The starting design is a nanobody that sits against a strand and a helix of its target, the small subunit of molybdopterin synthase.

Target: MATVNFLGPINKKSISVTCSSLKELKEFLSEDKDLKEWLSLCAVAVNDKIVSSLDIKLKDDDVVNLLPPVSGG

Starting binder, numbered sequentially rather than by an antibody scheme: EVQLVESGGGVVQPGGSLRLSCAASGFTVNDYVMSWVRQAPGKGPEWVSSISGGGDATMYADSVKGRFTISRDNSKNTLYLQMNSLRPEDTALYYCAKDSSLSGDFDRSSQGTLVTVSS

Predicted starting complex, target first:
Amino acid sequence: MATVNFLGPINKKSISVTCSSLKELKEFLSEDKDLKEWLSLCAVAVNDKIVSSLDIKLKDDDVVNLLPPVSGG
Amino acid sequence: EVQLVESGGGVVQPGGSLRLSCAASGFTVNDYVMSWVRQAPGKGPEWVSSISGGGDATMYADSVKGRFTISRDNSKNTLYLQMNSLRPEDTALYYCAKDSSLSGDFDRSSQGTLVTVSS
């Protein structure tokens, strides 16, 4: 299973997922009303590398970090 | 109308296993994200696991990963939770939901099934 971490102000506990891709993960998470707004704002990192495509396949032991924008006051 | 009926709970010792069932009527389980939620005595509800509509994508709370497995049988319109390596902290009322909320905040329309893990 891959691990999904919700960083900063998202305030959700980490979860484990069996999704095959970031696209599938995003679709799954978008049904959660609290996360839907965050999903449009976050950068996504897989194994500490920011990714620009939802076509990334997820493997066992992958770590997905949802990175909300940094507030500058 | 929409009904969810949970079963399979009981009293087990630490390290034991149980399989919970959630029989659904009034809708097709495969069309929705389905979730298991638990509520321990004196605590708020805690999301446990979800399974995607139309697919086999699953999500688990970190506290249950590797021990619990969510699944469904579309021919019986039934959702399952296989619980292995049970711990005293898994003691709770377990219920299923036709929705997903990682905070556990959703409309409960069923009685649930009680799981007690005690030595």

Binder Thr58 and Tyr60 form backbone hydrogen bonds with target Thr18 and Ser16. Binder Val33, Ser50, Ser52, Ala57 and Met59 surround target Phe28, while binder Leu102 reaches target Phe6, Asp32 and Leu35. Every structure and effect on binding here is computed, not measured.

## Variant 1

Problem: Suppose the binder takes on Ser100Met and Ser103Gln. Is that an upgrade for binding?

Solution: No, a predicted downgrade. Ser100 originally grazes target Glu31 and Asp32, and Ser103 grazes target Lys12 and Asp34. The variant cannot be placed reliably, so the cause is unclear.

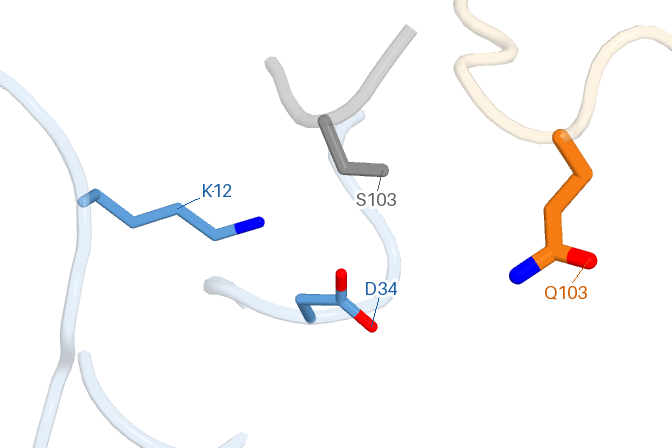
Ser103Gln is overlaid on the earlier pose near target Lys12 and Asp34, with the old side chain gray, the new orange and the target blue. Here and below, any dashes link polar atoms that lie close in one sampled model; a bond that most other predictions lack is treated as absent in the text.

## Variant 2

Problem: How does the Asp56Thr, Ser100His variant bind compared with the working design?

Solution: About equally, by prediction, so neither mutation is kept. His100 packs against target Glu31, which serine only brushes, and Thr56 adds a faint touch on target Glu24. However, binder Thr58 loses a hydrogen bond to target Thr18.

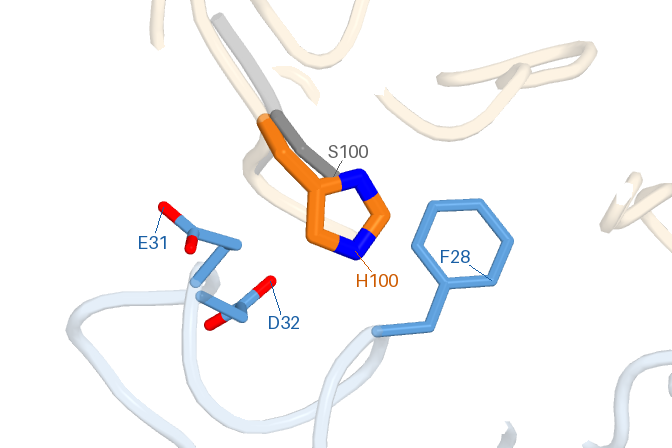
Ser100His appears with target Phe28, Glu31 and Asp32.

## Variant 3

Problem: Is binding lower or higher after Ser52Met and Leu102Asn?

Solution: Lower, as modelled, with no dependable pose. Ser52 normally rests on target Phe28, and Leu102 on target Phe6 and Leu35. Methionine may crowd the first site, or polar asparagine may suit the oily second site poorly.

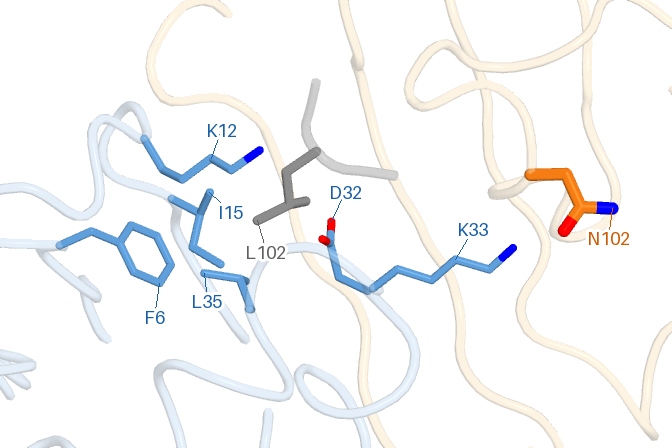
Leu102Asn is overlaid near target Phe6, Asp32 and Leu35.

## Variant 4

Problem: Which word fits binding with Ser100His and Leu102Tyr: stronger or weaker?

Solution: Weaker, by prediction, and the placement is uncertain. Since His100 is tolerated in variant 2, suspicion falls on tyrosine, whose ring may not fit leucine's place beside target Phe6 and Leu35.

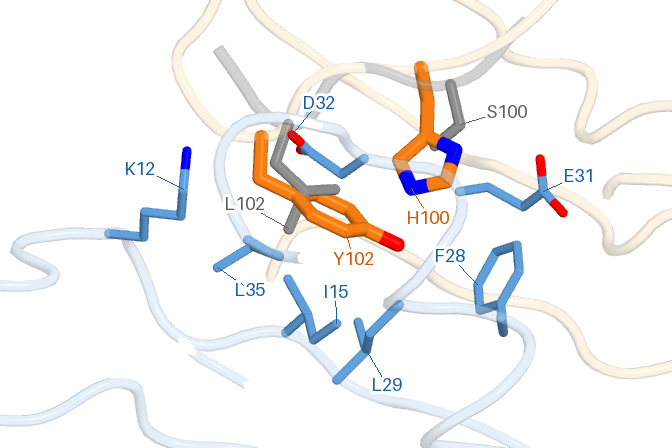
Leu102Tyr and Ser100His appear with target Glu31, Asp32 and Leu35.

## Variant 5

Problem: Do Ala57Met and Thr58Asn damage binding?

Solution: They don't; predicted binding is stable, and the working design stays. Met57 trades alanine's contacts with target Cys19 and Phe28 for Ser20 and Leu25, while binder Met59 loses target Ile15 and Leu29. Asn58 preserves the backbone pairing with target Thr18, which needs no particular side chain.

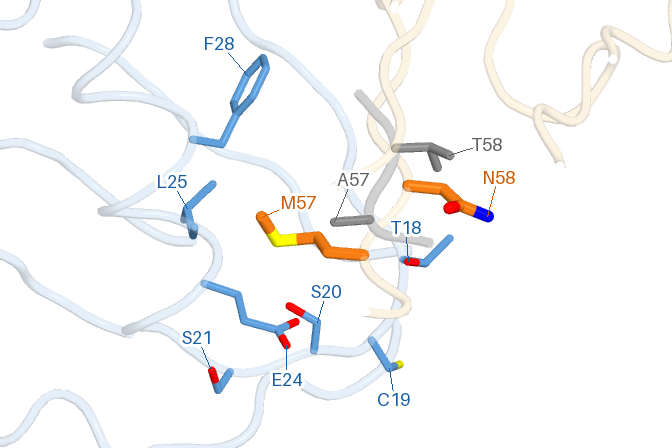
Ala57Met and Thr58Asn appear with target Thr18, Ser20, Glu24 and Leu25.

## Variant 6

Problem: Is the Val33Leu, Ser103Thr variant likely to gain or lose affinity?

Solution: Likely to lose it, and no clear pose emerges. Binder Val33 already meets target Phe28 and Glu31, so longer leucine may crowd that helix. Ser103 makes only glancing contact, but its replacement could also contribute.

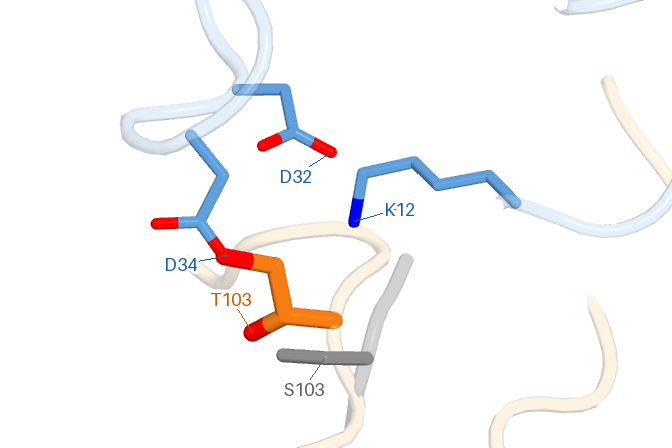
Ser103Thr appears with target Lys12, Asp32 and Asp34.

## Variant 7

Problem: Suppose Ala57Phe and Ser100Asp are swapped in. Is that an upgrade?

Solution: No, a computed downgrade, without a trustworthy pose. A ring may overfill alanine's space among target Cys19, Glu24 and Phe28, and Asp100 may be repelled by target Glu31 and Asp32.

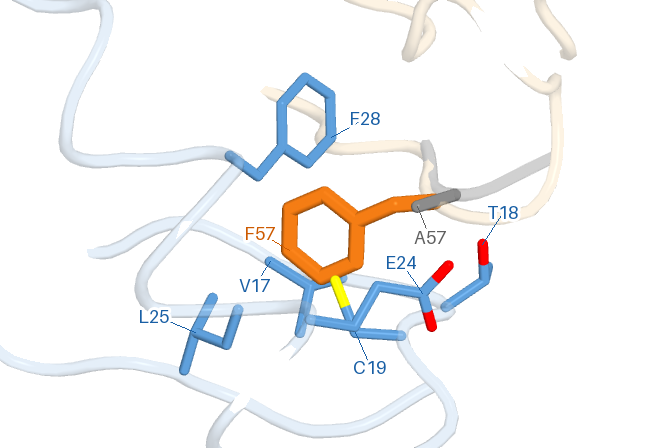
Ala57Phe is overlaid near target Cys19, Glu24 and Phe28.

## Variant 8

Problem: How does the Ser100Leu, Ser101Pro variant compare with the working design?

Solution: It is predicted to bind more weakly, and its contacts are unresolved. Both serines lightly touch target Asp32. Proline restricts the backbone and may distort the loop carrying binder Leu102.

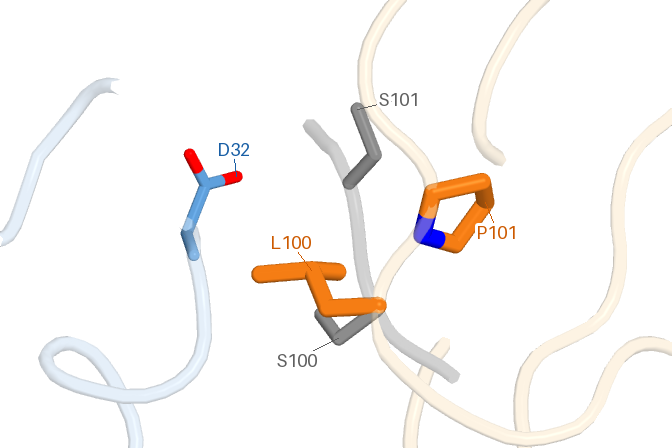
Ser100Leu and Ser101Pro are overlaid near target Asp32.

## Variant 9

Problem: Is binding lower or higher after Gly53Ser and Ser100Leu?

Solution: Much higher, as modelled, and this becomes the working design. Leu100 packs against target Glu31 and Asp32, which serine hardly reaches. Position 53 has no steady contact before or after. Binder Leu102 loses target Phe6 and Leu35, and binder Thr58 loses a hydrogen bond. The new packing plausibly outweighs these losses, though Ser53 may help indirectly.

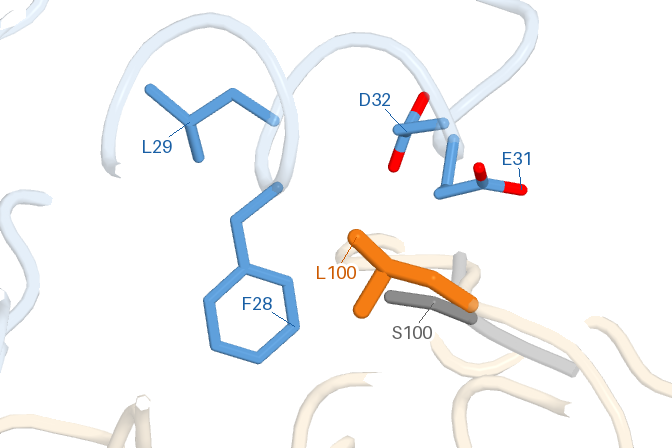
Ser100Leu appears with target Phe28, Glu31 and Asp32.

## Variant 10

Problem: With Asp56Gln and Met59Gln, is binding stronger or weaker?

Solution: Far weaker, by prediction, with no settled pose. Replacing Asp56 removes a like charge near target Glu24, which should help. The likelier trouble is polar glutamine where Met59 lies against hydrophobic target Ile15, Val17, Phe28 and Leu29.

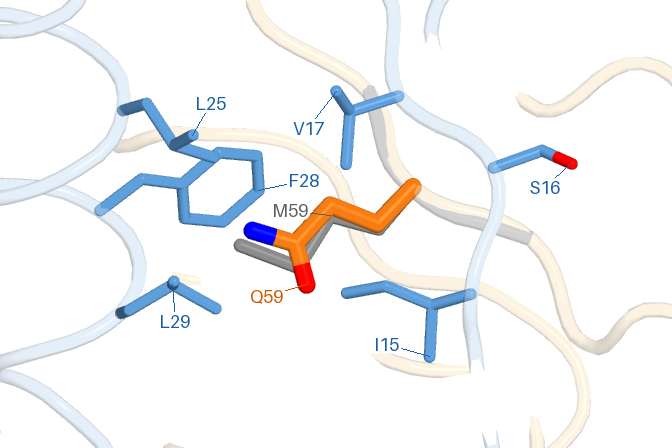
Met59Gln is overlaid near target Ile15, Val17, Phe28 and Leu29.

## Variant 11

Problem: Do Leu100Tyr and Leu102Phe damage binding?

Solution: They do; predicted binding suffers badly, and the placement becomes unreliable. Rigid aromatic rings may disrupt both Leu100's packing against target Glu31 and Asp32 and Leu102's backbone hydrogen bond to that aspartate.

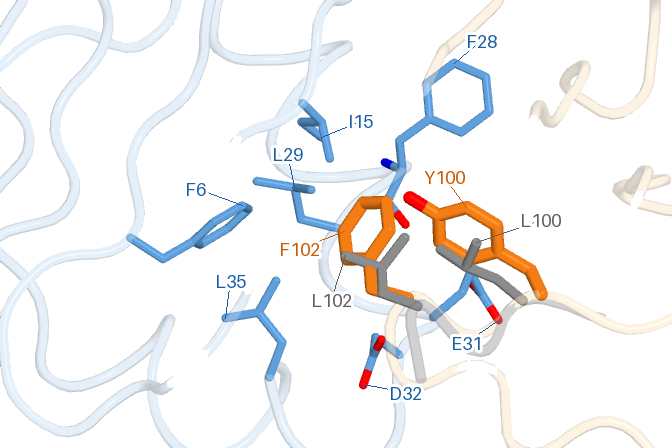
Leu102Phe and Leu100Tyr appear with target Phe6, Glu31 and Asp32.

## Variant 12

Problem: Is the Ser50Gly, Leu100Asp variant likely to gain or lose affinity?

Solution: Likely to lose a great deal. Its contacts are uncertain, but glycine removes a side chain touching target Phe28, and aspartate puts negative charge where leucine meets acidic target Glu31 and Asp32. Either could hurt.

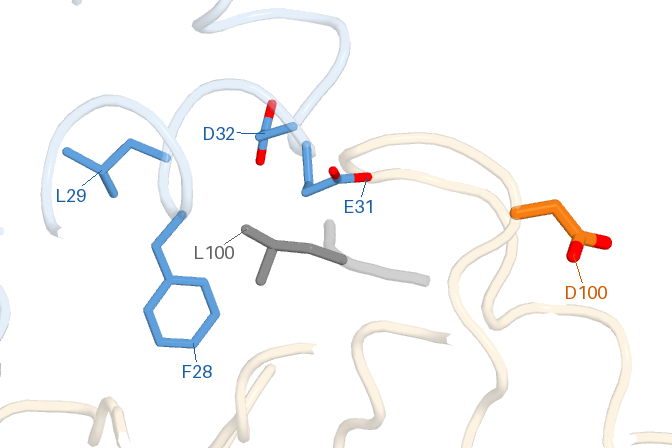
Leu100Asp is overlaid near target Phe28, Glu31 and Asp32.

## Variant 13

Problem: Suppose Ile51Val and Met59Leu go in. Is that an upgrade?

Solution: No, a large predicted downgrade, with no convincing pose. Ile51 only skims target Phe28, whereas Met59 spans the hydrophobic patch beside it. Branched leucine may fit worse than flexible methionine, although Val51 could also disturb the binder.

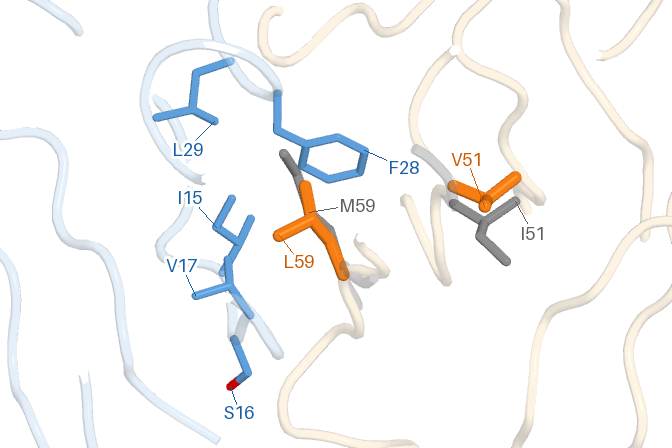
Met59Leu and Ile51Val appear with target Ile15, Val17 and Phe28.

## Variant 14

Problem: How does the Gly55Arg, Asp56Gly variant bind relative to the working design?

Solution: More tightly, as computed, and both mutations carry forward. Where Gly55 has no steady contact, Arg55 forms a salt bridge with target Glu24 and a hydrogen bond to the backbone of target Thr18. Gly56 removes a negative charge near that glutamate, so both mutations plausibly improve the charge match. Binder Leu102 regains target Phe6, though binder Asp99 now lies near like-charged target Glu31.

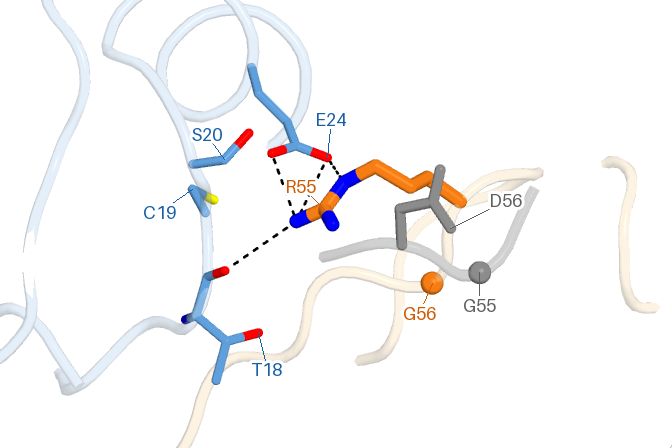
Gly55Arg and Asp56Gly appear with target Thr18 and Glu24.

## Variant 15

Problem: Is binding lower or higher after Ser101Pro and Leu102Arg?

Solution: Far lower, by prediction, leaving the pose in doubt. In the working design, Leu102 nestles against target Phe6, Ile15 and Leu35, probably a poor site for charged arginine. Proline may also bend the loop away from target Asp32.

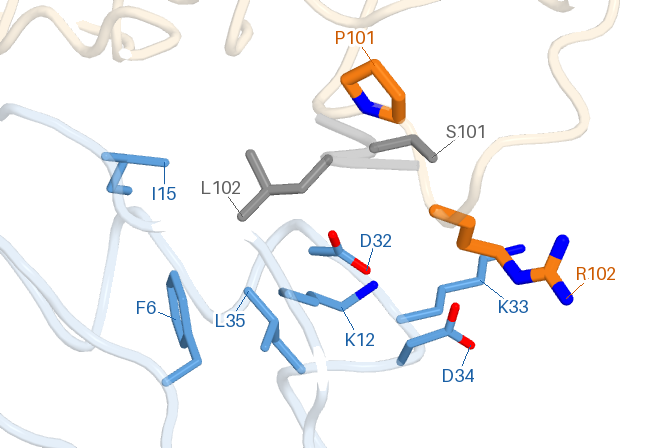
Leu102Arg and Ser101Pro are overlaid near target Phe6, Ile15, Asp32 and Leu35.

## Variant 16

Problem: Which describes binding with Ala57Lys and Leu100Lys: stronger or weaker?

Solution: Much weaker, as modelled, with no reliable placement. Despite the acidic target residues nearby, Ala57 and Leu100 both contact target Phe28. Long, charged lysines probably replace that nonpolar packing poorly.

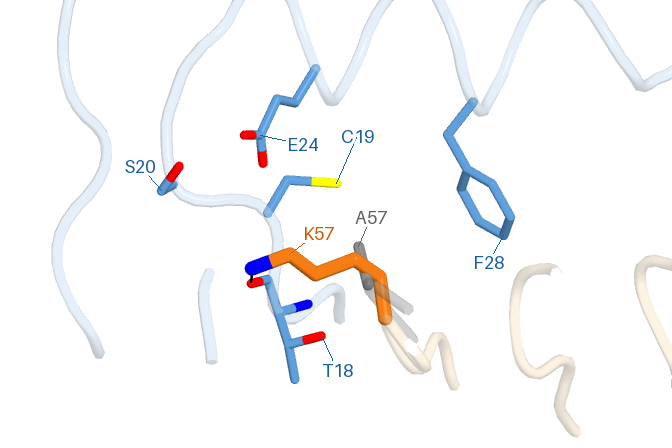
Ala57Lys appears with target Cys19, Glu24 and Phe28.

## Variant 17

Problem: Do Asn30Gly and Asp105Asn damage binding?

Solution: They don't; predicted binding improves, and both join the working design. Neither position steadily touches the target before or after, so direct contacts do not explain the gain. Binder Asp99 is no longer close to target Glu31, which may ease repulsion.

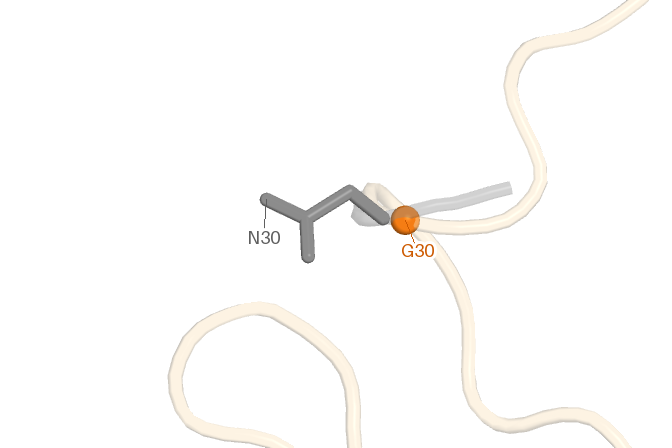
Asn30Gly appears with no target residue near enough to draw.

## Variant 18

Problem: Is the Ala57Ser, Ser101Pro variant likely to gain or lose affinity?

Solution: Likely to lose it heavily. Ser57 retains target Cys19 and Phe28 and adds a hydrogen bond to target Glu24. Pro101 brushes target Asp32 as serine does, but binder Leu102 loses target Phe6 and Ile15, suggesting that proline displaces its neighbor.

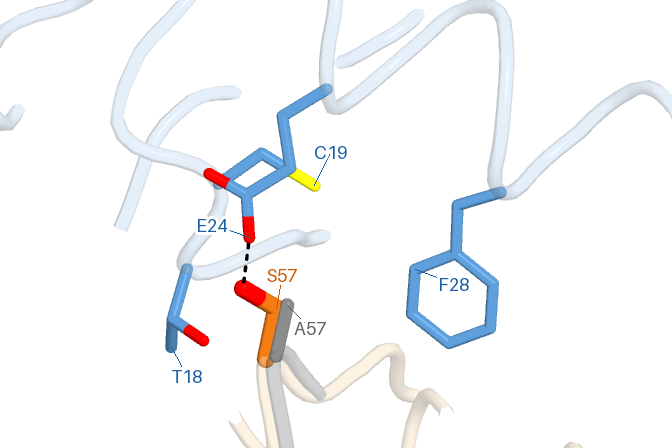
Ala57Ser appears with target Cys19, Glu24 and Phe28.

## What the target wants

The best design is variant 17, carrying Asn30Gly, Gly53Ser, Gly55Arg, Asp56Gly, Ser100Leu and Asp105Asn. Its interface is modelled with confidence, and its predicted binding is far better than the starting design's.

Final binder: EVQLVESGGGVVQPGGSLRLSCAASGFTVGDYVMSWVRQAPGKGPEWVSSISSGRGATMYADSVKGRFTISRDNSKNTLYLQMNSLRPEDTALYYCAKDLSLSGNFDRSSQGTLVTVSS

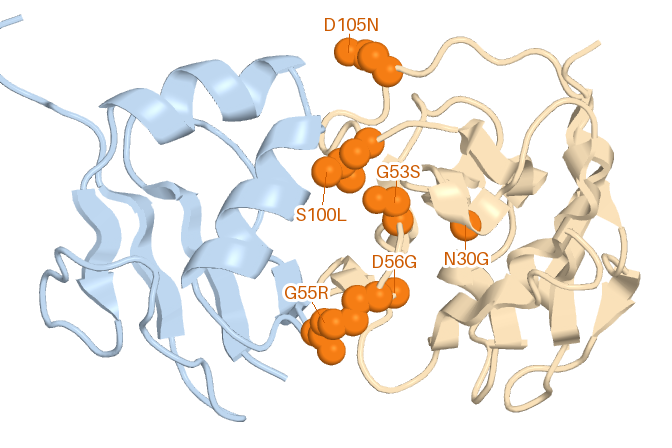
The final complex shows the target in pale blue, the binder in pale orange and the side chains that differ from the start as orange spheres.

The predictions favor a binder that pairs the backbone of Thr58 and Tyr60 with target Thr18 and Ser16, and encloses target Phe28 with compact side chains at 33, 50, 52 and 57, although methionine is tolerated at 57. They favor flexible Met59 on the hydrophobic patch, Leu100 against target Phe28, Glu31 and Asp32, and Leu102 against target Phe6, Ile15 and Leu35. Near target Glu24, they prefer Arg55 with no acid at 56.

Because mutations come in pairs, individual effects remain inferences. The predictions nonetheless argue against proline at 101, charge at 100, aromatic or polar replacements at 102, phenylalanine or lysine at 57, and trading Met59 for glutamine or even leucine.